# Antibody variants against a predicted nucleotidyltransferase

This site on a predicted nucleotidyltransferase asks a binder to satisfy several kinds of chemistry at once. A helix presents acidic and basic side chains among nonpolar ones, and a neighbouring strand offers backbone groups for hydrogen bonding.

Target sequence: MSRIEQLNRELTRIVEVLIKEYQPEKIILFGSLATNQINEWSDIDLIVIKDTDKSFYERLEEVVKLAKPTIGTNIIVYIPKEIEEIKESMFYVEEILKKGKVIYERSKTMA

Starting antibody Fv: VH: QVQLQESGPGLVKPSQTLSLTCSFSGFLGTYSNAEVGWIRQPSGKGLEWLAYINSVFPAVYNPSLKSRLTISKDTSKNQVSLKITSVTAADTAVYFCARTVSFAYAYWGQGTLVTVSS VL: DIQMTQSTSSLSASVGDRVTITCRASQRIDNVLAWYQQKPGKAVKLLIYYASRLQSGVPSRFSGSGSGTDYTLTISSLQQEDFATYFCQQWYSDIRTFGQGTKLEIK

Co-folded model of the target and the binder:
Amino acid sequence: MSRIEQLNRELTRIVEVLIKEYQPEKIILFGSLATNQINEWSDIDLIVIKDTDKSFYERLEEVVKLAKPTIGTNIIVYIPKEIEEIKESMFYVEEILKKGKVIYERSKTMA
Amino acid sequence: QVQLQESGPGLVKPSQTLSLTCSFSGFLGTYSNAEVGWIRQPSGKGLEWLAYINSVFPAVYNPSLKSRLTISKDTSKNQVSLKITSVTAADTAVYFCARTVSFAYAYWGQGTLVTVSS
Amino acid sequence: DIQMTQSTSSLSASVGDRVTITCRASQRIDNVLAWYQQKPGKAVKLLIYYASRLQSGVPSRFSGSGSGTDYTLTISSLQQEDFATYFCQQWYSDIRTFGQGTKLEIK
Repeated sequence: MSRIEQLNRELTRIVEVLIKEYQPEKIILFGSLATNQINEWSDIDLIVIKDTDKSFYERLEEVVKLAKPTIGTNIIVYIPKEIEEIKESMFYVEEILKKGKVIYERSKTMA
Repeated sequence: QVQLQESGPGLVKPSQTLSLTCSFSGFLGTYSNAEVGWIRQPSGKGLEWLAYINSVFPAVYNPSLKSRLTISKDTSKNQVSLKITSVTAADTAVYFCARTVSFAYAYWGQGTLVTVSS
Repeated sequence: DIQMTQSTSSLSASVGDRVTITCRASQRIDNVLAWYQQKPGKAVKLLIYYASRLQSGVPSRFSGSGSGTDYTLTISSLQQEDFATYFCQQWYSDIRTFGQGTKLEIK
């Protein structure tokens, strides 16, 4: 199985587990997968936005226990309030808004 | 509601390019990297998987048809297109598009008949 | 690519029968297999994914089992609406191959 095939399978698996079991507001892919610069050293890089009262470390522990990654995977879990605090930061604008791909967002209304 | 619908030419002459479009709705902002695939079925025969595409990874094609297939996605139109070049009578089939949940095609279009004939 | 074989192309049964349909992969596929139902004039319907997980809205008389290369779809008590063609499909590789199909007919 090629590296691209391995990454595709693992990304799909992790995202679907999180949608089903964690029920986040949004999942954003960033890094080399989001910019189509995929190589054999590429990691899966995810921003997960979840409205929760849990601490930063509790959120991370919960999502890692659910996802159980088998490939290098970096997950950051923000709450919506934290996104409002960082949304004008250089990192968020350059790496997430400009280069990231929103791959899941909870719908409030069907069109 | 989740809906997929195929659109195609109905009739295509041999050696021409067959172009198909899958339009989908009801997926607004829920899972944009879900796989969309194309499957065909000649009359009285089984299902043949042709290709899939998602938003992140390169498209994947059935190896027996790879040189004749092109799949593309237009996210601004909620459409996935398939082209098959140099068609023959063997390409006469009902063509379906389908979209994944998990590792299966959970949502299918109704299918569109394409006939390749002189 | 991975070949999927449904050795029985046609199967006759009566309402109320227990029916099994088999599917064999040319290599191990780690239970990454789906089952579909197709009726004339109707959309293809997903029944089972991950070899044994029932899709939402599918009647509980349908079940899937198997491991390695050998997989089965079982209908525990056949109903009139279950006469259809059944396909397996492997999802282990990027080349999403289907089995040839098994047509279930009224005996």

All structures and binding outcomes described here come from computation, not from measurement. Binder residues are labelled heavy or light, and numbering runs sequentially along each chain instead of following an antibody scheme.

## 1. Heavy L28P and heavy G29Y

In CDR-H1, heavy L28 only grazes target S107, and heavy G29 lies loosely against target Y104, E105 and R106. The double mutant scores above the starting design, and both mutations are carried forward.

Heavy P28 forms a backbone-to-backbone hydrogen bond with target S107, while heavy Y29 rests against target Y104 and R106. Proline may restrain the loop while tyrosine adds contact surface, but this mutant cannot separate their effects.

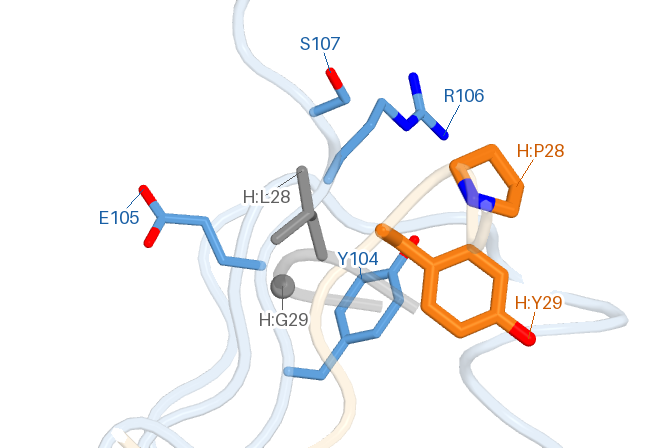
Heavy L28P and G29Y near target Y104, E105, R106 and S107, with the old binder laid onto the new pose, old side chains gray, new ones orange and target residues blue. In every panel, a dashed line is a polar contact in that particular model; the text follows the consensus of the predictions, so the two can differ.

## 2. Heavy S102H

Heavy S102 in CDR-H3 hydrogen-bonds through its backbone to target E16. With histidine here, predicted affinity decreases sharply, and serine stays.

The mutant cannot be placed reliably on the target. One possibility is that an imidazole ring does not fit where the loop approaches the helix so closely.

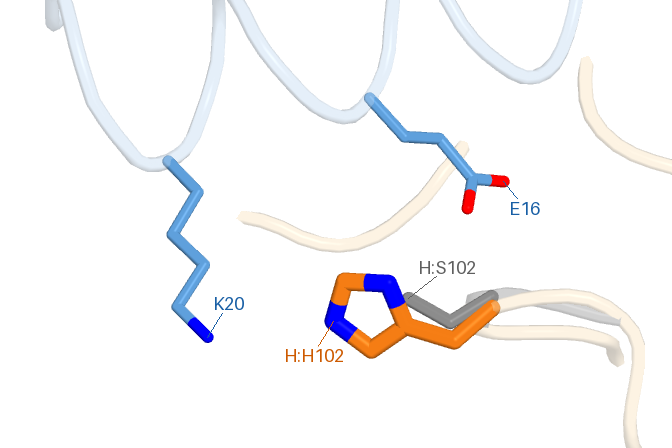
Heavy S102H laid onto the earlier pose, beside target E16 and K20.

## 3. Heavy Y29I

Isoleucine replaces the heavy Y29 ring that lies against target Y104 and R106. The mutant scores below the best design so far and is set aside.

Heavy I29 finds no lasting contact, and the pose shifts. Heavy P28 and T30 lose their backbone bonds to target S107 and E105, although heavy S102 and light Y92 gain contacts on the helix. The aromatic ring probably helps hold CDR-H1 along the strand.

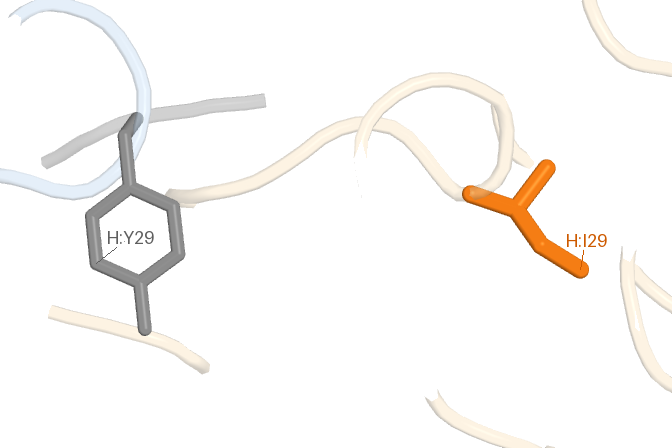
Heavy Y29I, with the old binder laid onto the new pose and no target residue within drawing distance.

## 4. Heavy Y31V

Heavy Y31 in CDR-H1 covers target V15, E16 and I19 and hydrogen-bonds to E16. Predicted affinity decreases with valine, so tyrosine is retained.

Heavy V31 only brushes target I19, I103 and Y104, while heavy S102 gains a hydrogen bond to E16. Valine seems too short to cover this stretch of helix, and it has no hydroxyl to offer.

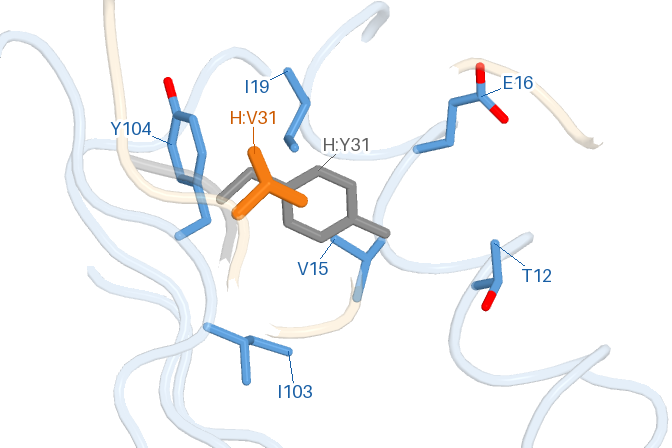
Heavy Y31V among target T12, V15, E16, I19, I103 and Y104.

## 5. Heavy F57N and light Y92D

Heavy F57 in CDR-H2 nestles among target L7, N8, L11, L33 and I38, and light Y92 in CDR-L3 makes a backbone hydrogen bond to target R9. This mutant scores far below the best design so far, and neither mutation is kept.

No dependable pose emerges. Removing a phenyl ring from a largely nonpolar patch is a plausible cost, but the light-chain mutation may also contribute.

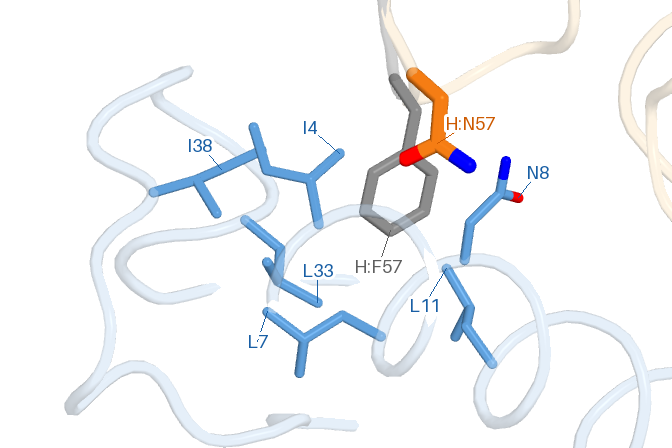
Heavy F57N laid onto the earlier pose, with target I4, L7, N8, L11, L33 and I38.

## 6. Heavy P58G and light S93I

Heavy P58 in CDR-H2 has marginal contact with target I4, as light S93 in CDR-L3 does with target E5. Predicted affinity decreases steeply, and both mutations are dropped.

The binding geometry is uncertain, and such faint original contacts do not explain the loss. Glycine might loosen the loop that carries heavy F57, or isoleucine might crowd CDR-L3.

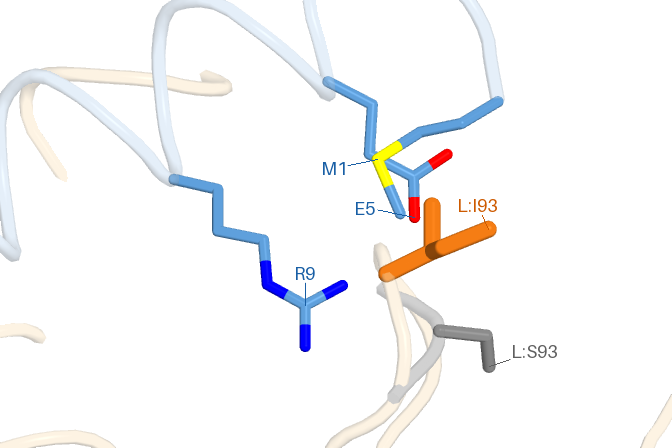
Light S93I laid onto the earlier pose, near target M1, E5 and R9.

## 7. Heavy T100V and light Y49R

Heavy T100 in CDR-H3 skims target E16, and the framework residue light Y49 just reaches target K20. Together the mutations score far below the best design so far, which stays unchanged.

The model gives no trustworthy placement. An arginine near target K20 could be repelled, but neither mutation can be singled out.

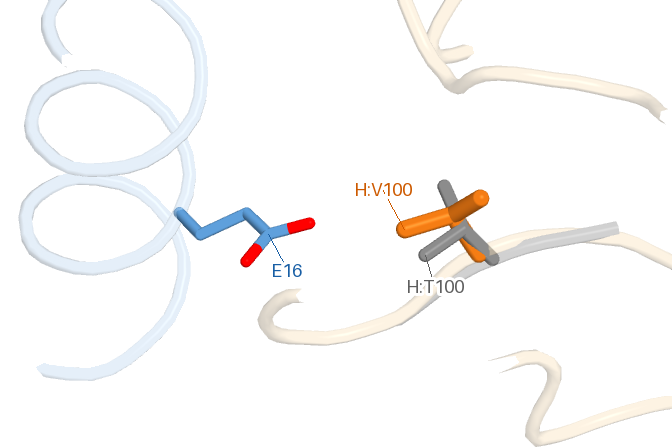
Heavy T100V beside target E16.

## 8. Heavy Y31L

Leucine replaces heavy Y31, which contacts target V15, E16 and I19. Predicted affinity decreases, and the mutation is not adopted.

Heavy L31 makes only glancing contact with target V15, I19, I103 and Y104. Heavy S32 gains contact with target I103, but heavy N54 loses its hydrogen bond to target N8. Since valine also falls short, nonpolar character alone appears unable to replace tyrosine's ring and hydroxyl.

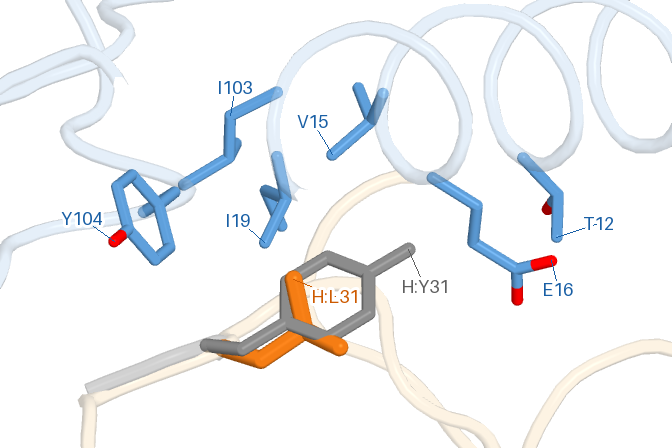
Heavy Y31L with target T12, V15, E16, I19, I103 and Y104.

## 9. Heavy V101E

Heavy V101 in CDR-H3 has only slight contact with target E16. The glutamate mutant scores above the best design so far and takes its place.

Heavy E101 lies against target K20, while heavy Y29 loses contact with target R106. Attraction between carboxylate and lysine is a likely benefit, although no salt bridge is modelled.

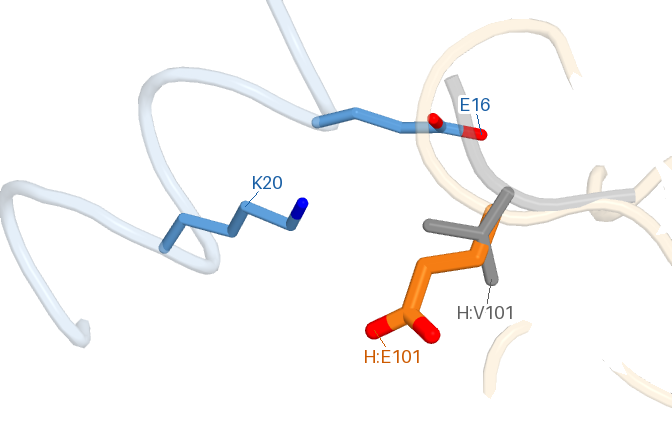
Heavy V101E beside target E16 and K20.

## 10. Heavy S55T

The backbone of heavy S55 in CDR-H2 hydrogen-bonds to target K101. With threonine, predicted affinity is essentially unchanged, and serine remains.

Heavy T55 keeps only a faint contact with K101, and light Y92 no longer rests on target M1. This suggests that neither lost interaction contributes much.

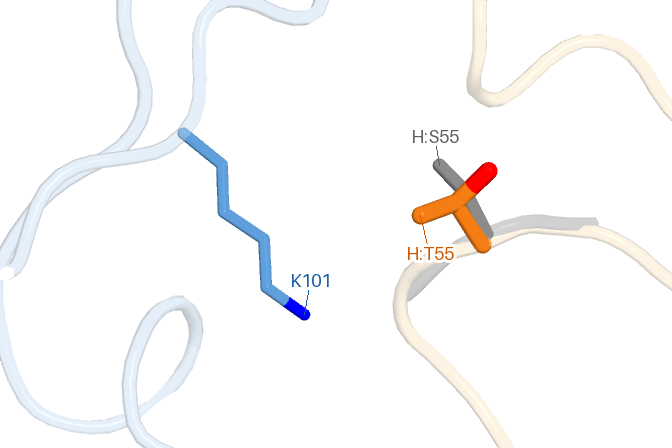
Heavy S55T next to target K101.

## 11. Heavy Y29G and heavy S55N

Heavy Y29, which rests on target Y104, returns to glycine, and heavy S55, bonded to target K101, becomes asparagine. The pair scores below the best design so far and is not carried forward.

Heavy N55 preserves the backbone bond, and heavy N33 gains contact with target I103. Heavy G29, however, hardly engages the target, and heavy P28 loses its bond to target S107. Given the heavy Y29I result, the missing ring is the likelier cause, though it is not isolated here.

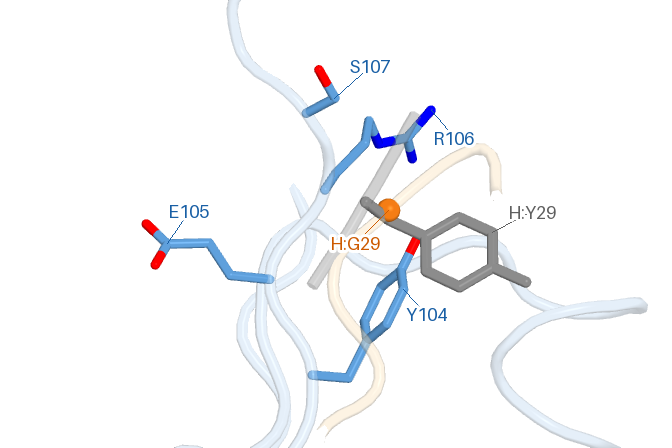
Heavy Y29G near target Y104, E105, R106 and S107.

## 12. Light V32D

Light V32 in CDR-L1 sits just within reach of target R9. Predicted affinity increases with aspartate, and this mutant becomes the best design so far.

Light D32 forms a salt bridge with R9. Pairing these charges apparently outweighs the loss of contact between light Y92 and target M1.

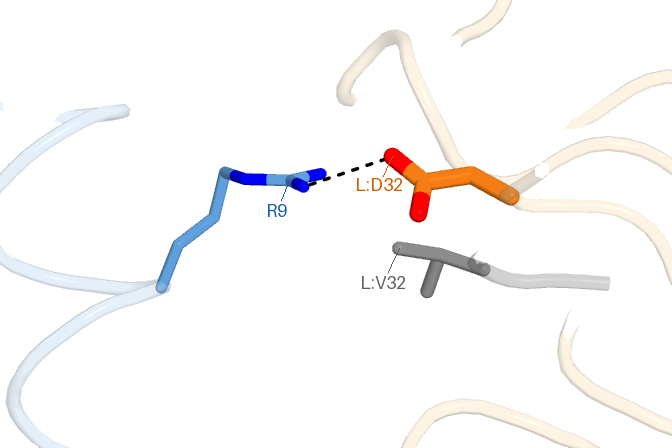
Light V32D beside target R9.

## 13. Heavy F103I

Heavy F103 in CDR-H3 lies across target R9, T12 and R13. The isoleucine mutant scores far below the best design so far and is discarded.

Heavy I103 merely grazes target E16, and light W91 loses its backbone hydrogen bond to R9. A flat ring can lie along arginine side chains and span a helical turn, which branched isoleucine probably cannot do here.

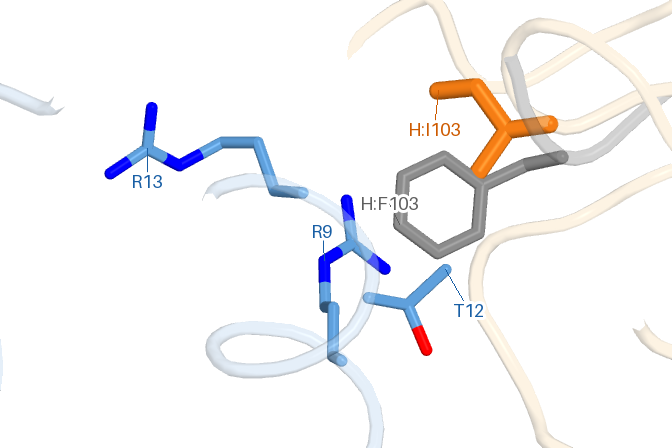
Heavy F103I with target R9, T12 and R13.

## 14. Heavy F103Y

This mutation adds a hydroxyl to the heavy F103 ring, which contacts target R9, T12 and R13. Predicted affinity decreases, though less than with isoleucine, and phenylalanine stays.

Heavy Y103 still meets R9 and T12 but no longer R13. The ring seems to preserve part of the fit, while the hydroxyl may displace it or be costly to bury.

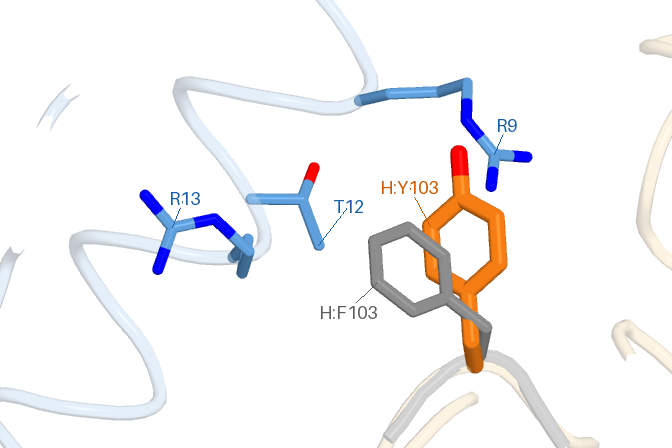
Heavy F103Y beside target R9, T12 and R13.

## 15. Heavy T100A

Alanine replaces heavy T100, which has only a passing contact with target E16. The mutant scores above the best design so far, and the mutation is kept.

Heavy A100 has no persistent target contact, while heavy F57 now also reaches target I4. The local contacts do not explain the gain, although a smaller side chain may let CDR-H3 settle more easily.

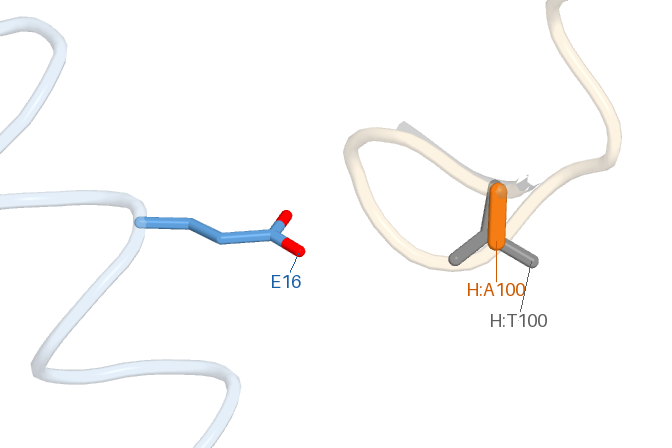
Heavy T100A near target E16.

## 16. Heavy Y31F and heavy F57R

Heavy Y31 covers target V15, E16 and I19 and hydrogen-bonds to E16, while heavy F57 sits among target I4, L7, N8, L11, L33 and I38. With both mutated, predicted affinity decreases greatly, and neither mutation is retained.

Heavy F31 stays on the helix and adds target T12 but lacks the hydrogen bond. Heavy R57 only brushes target I4 and N8. Heavy S32, Y52 and V56 also lose interactions, while heavy Y29 and N33 gain some. A charge at the nonpolar patch is probably the larger cost, but the two effects are not separated.

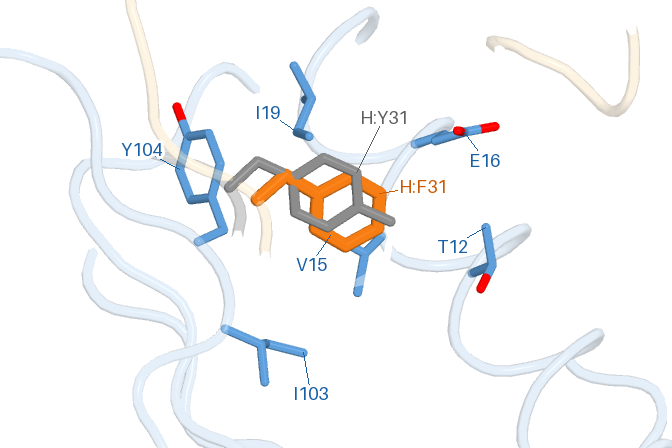
Heavy Y31F among target T12, V15, E16, I19, I103 and Y104.

## The final design and what the target favors

Mutant 15 is the best of the series, with a predicted affinity far above that of the start and a confidently modelled interface. It carries heavy L28P, G29Y, T100A and V101E together with light V32D.

Final sequence: VH: QVQLQESGPGLVKPSQTLSLTCSFSGFPYTYSNAEVGWIRQPSGKGLEWLAYINSVFPAVYNPSLKSRLTISKDTSKNQVSLKITSVTAADTAVYFCARAESFAYAYWGQGTLVTVSS VL: DIQMTQSTSSLSASVGDRVTITCRASQRIDNDLAWYQQKPGKAVKLLIYYASRLQSGVPSRFSGSGSGTDYTLTISSLQQEDFATYFCQQWYSDIRTFGQGTKLEIK

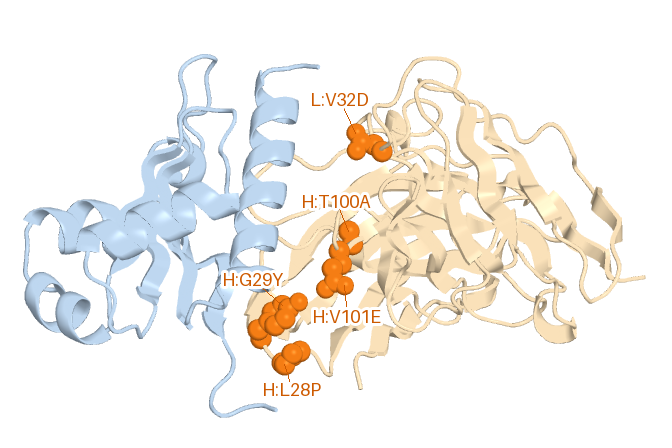
The whole final complex, with the target pale blue, the binder pale orange and the side chains that differ from the start as orange spheres.

The predictions favor aromatic side chains at the main contact points: heavy Y29 on target Y104, heavy Y31 over target V15, E16 and I19, and heavy F103 across target R9, T12 and R13. They also favor keeping heavy F57 in the nonpolar patch around target L7, L11, L33 and I38, although that evidence comes from double mutants. Around these rings, the backbones of heavy P28, T30 and S32 pair with target S107, E105 and I103, and heavy Y52 and N54 hydrogen-bond to target N8.

Acidic residues are favored opposite the helix's basic ones, with light D32 facing target R9 and heavy E101 facing target K20. Small side chains suit heavy positions 100 and 102.

The predictions argue against aliphatic replacements for heavy Y29, Y31 and F103, a hydroxyl on heavy F103, and histidine at heavy 102. With less certainty, they also discourage polar or charged residues at heavy 57 and the paired changes involving heavy P58, light S93 or light Y49, where slight contact with the target is no assurance that a residue can be replaced freely.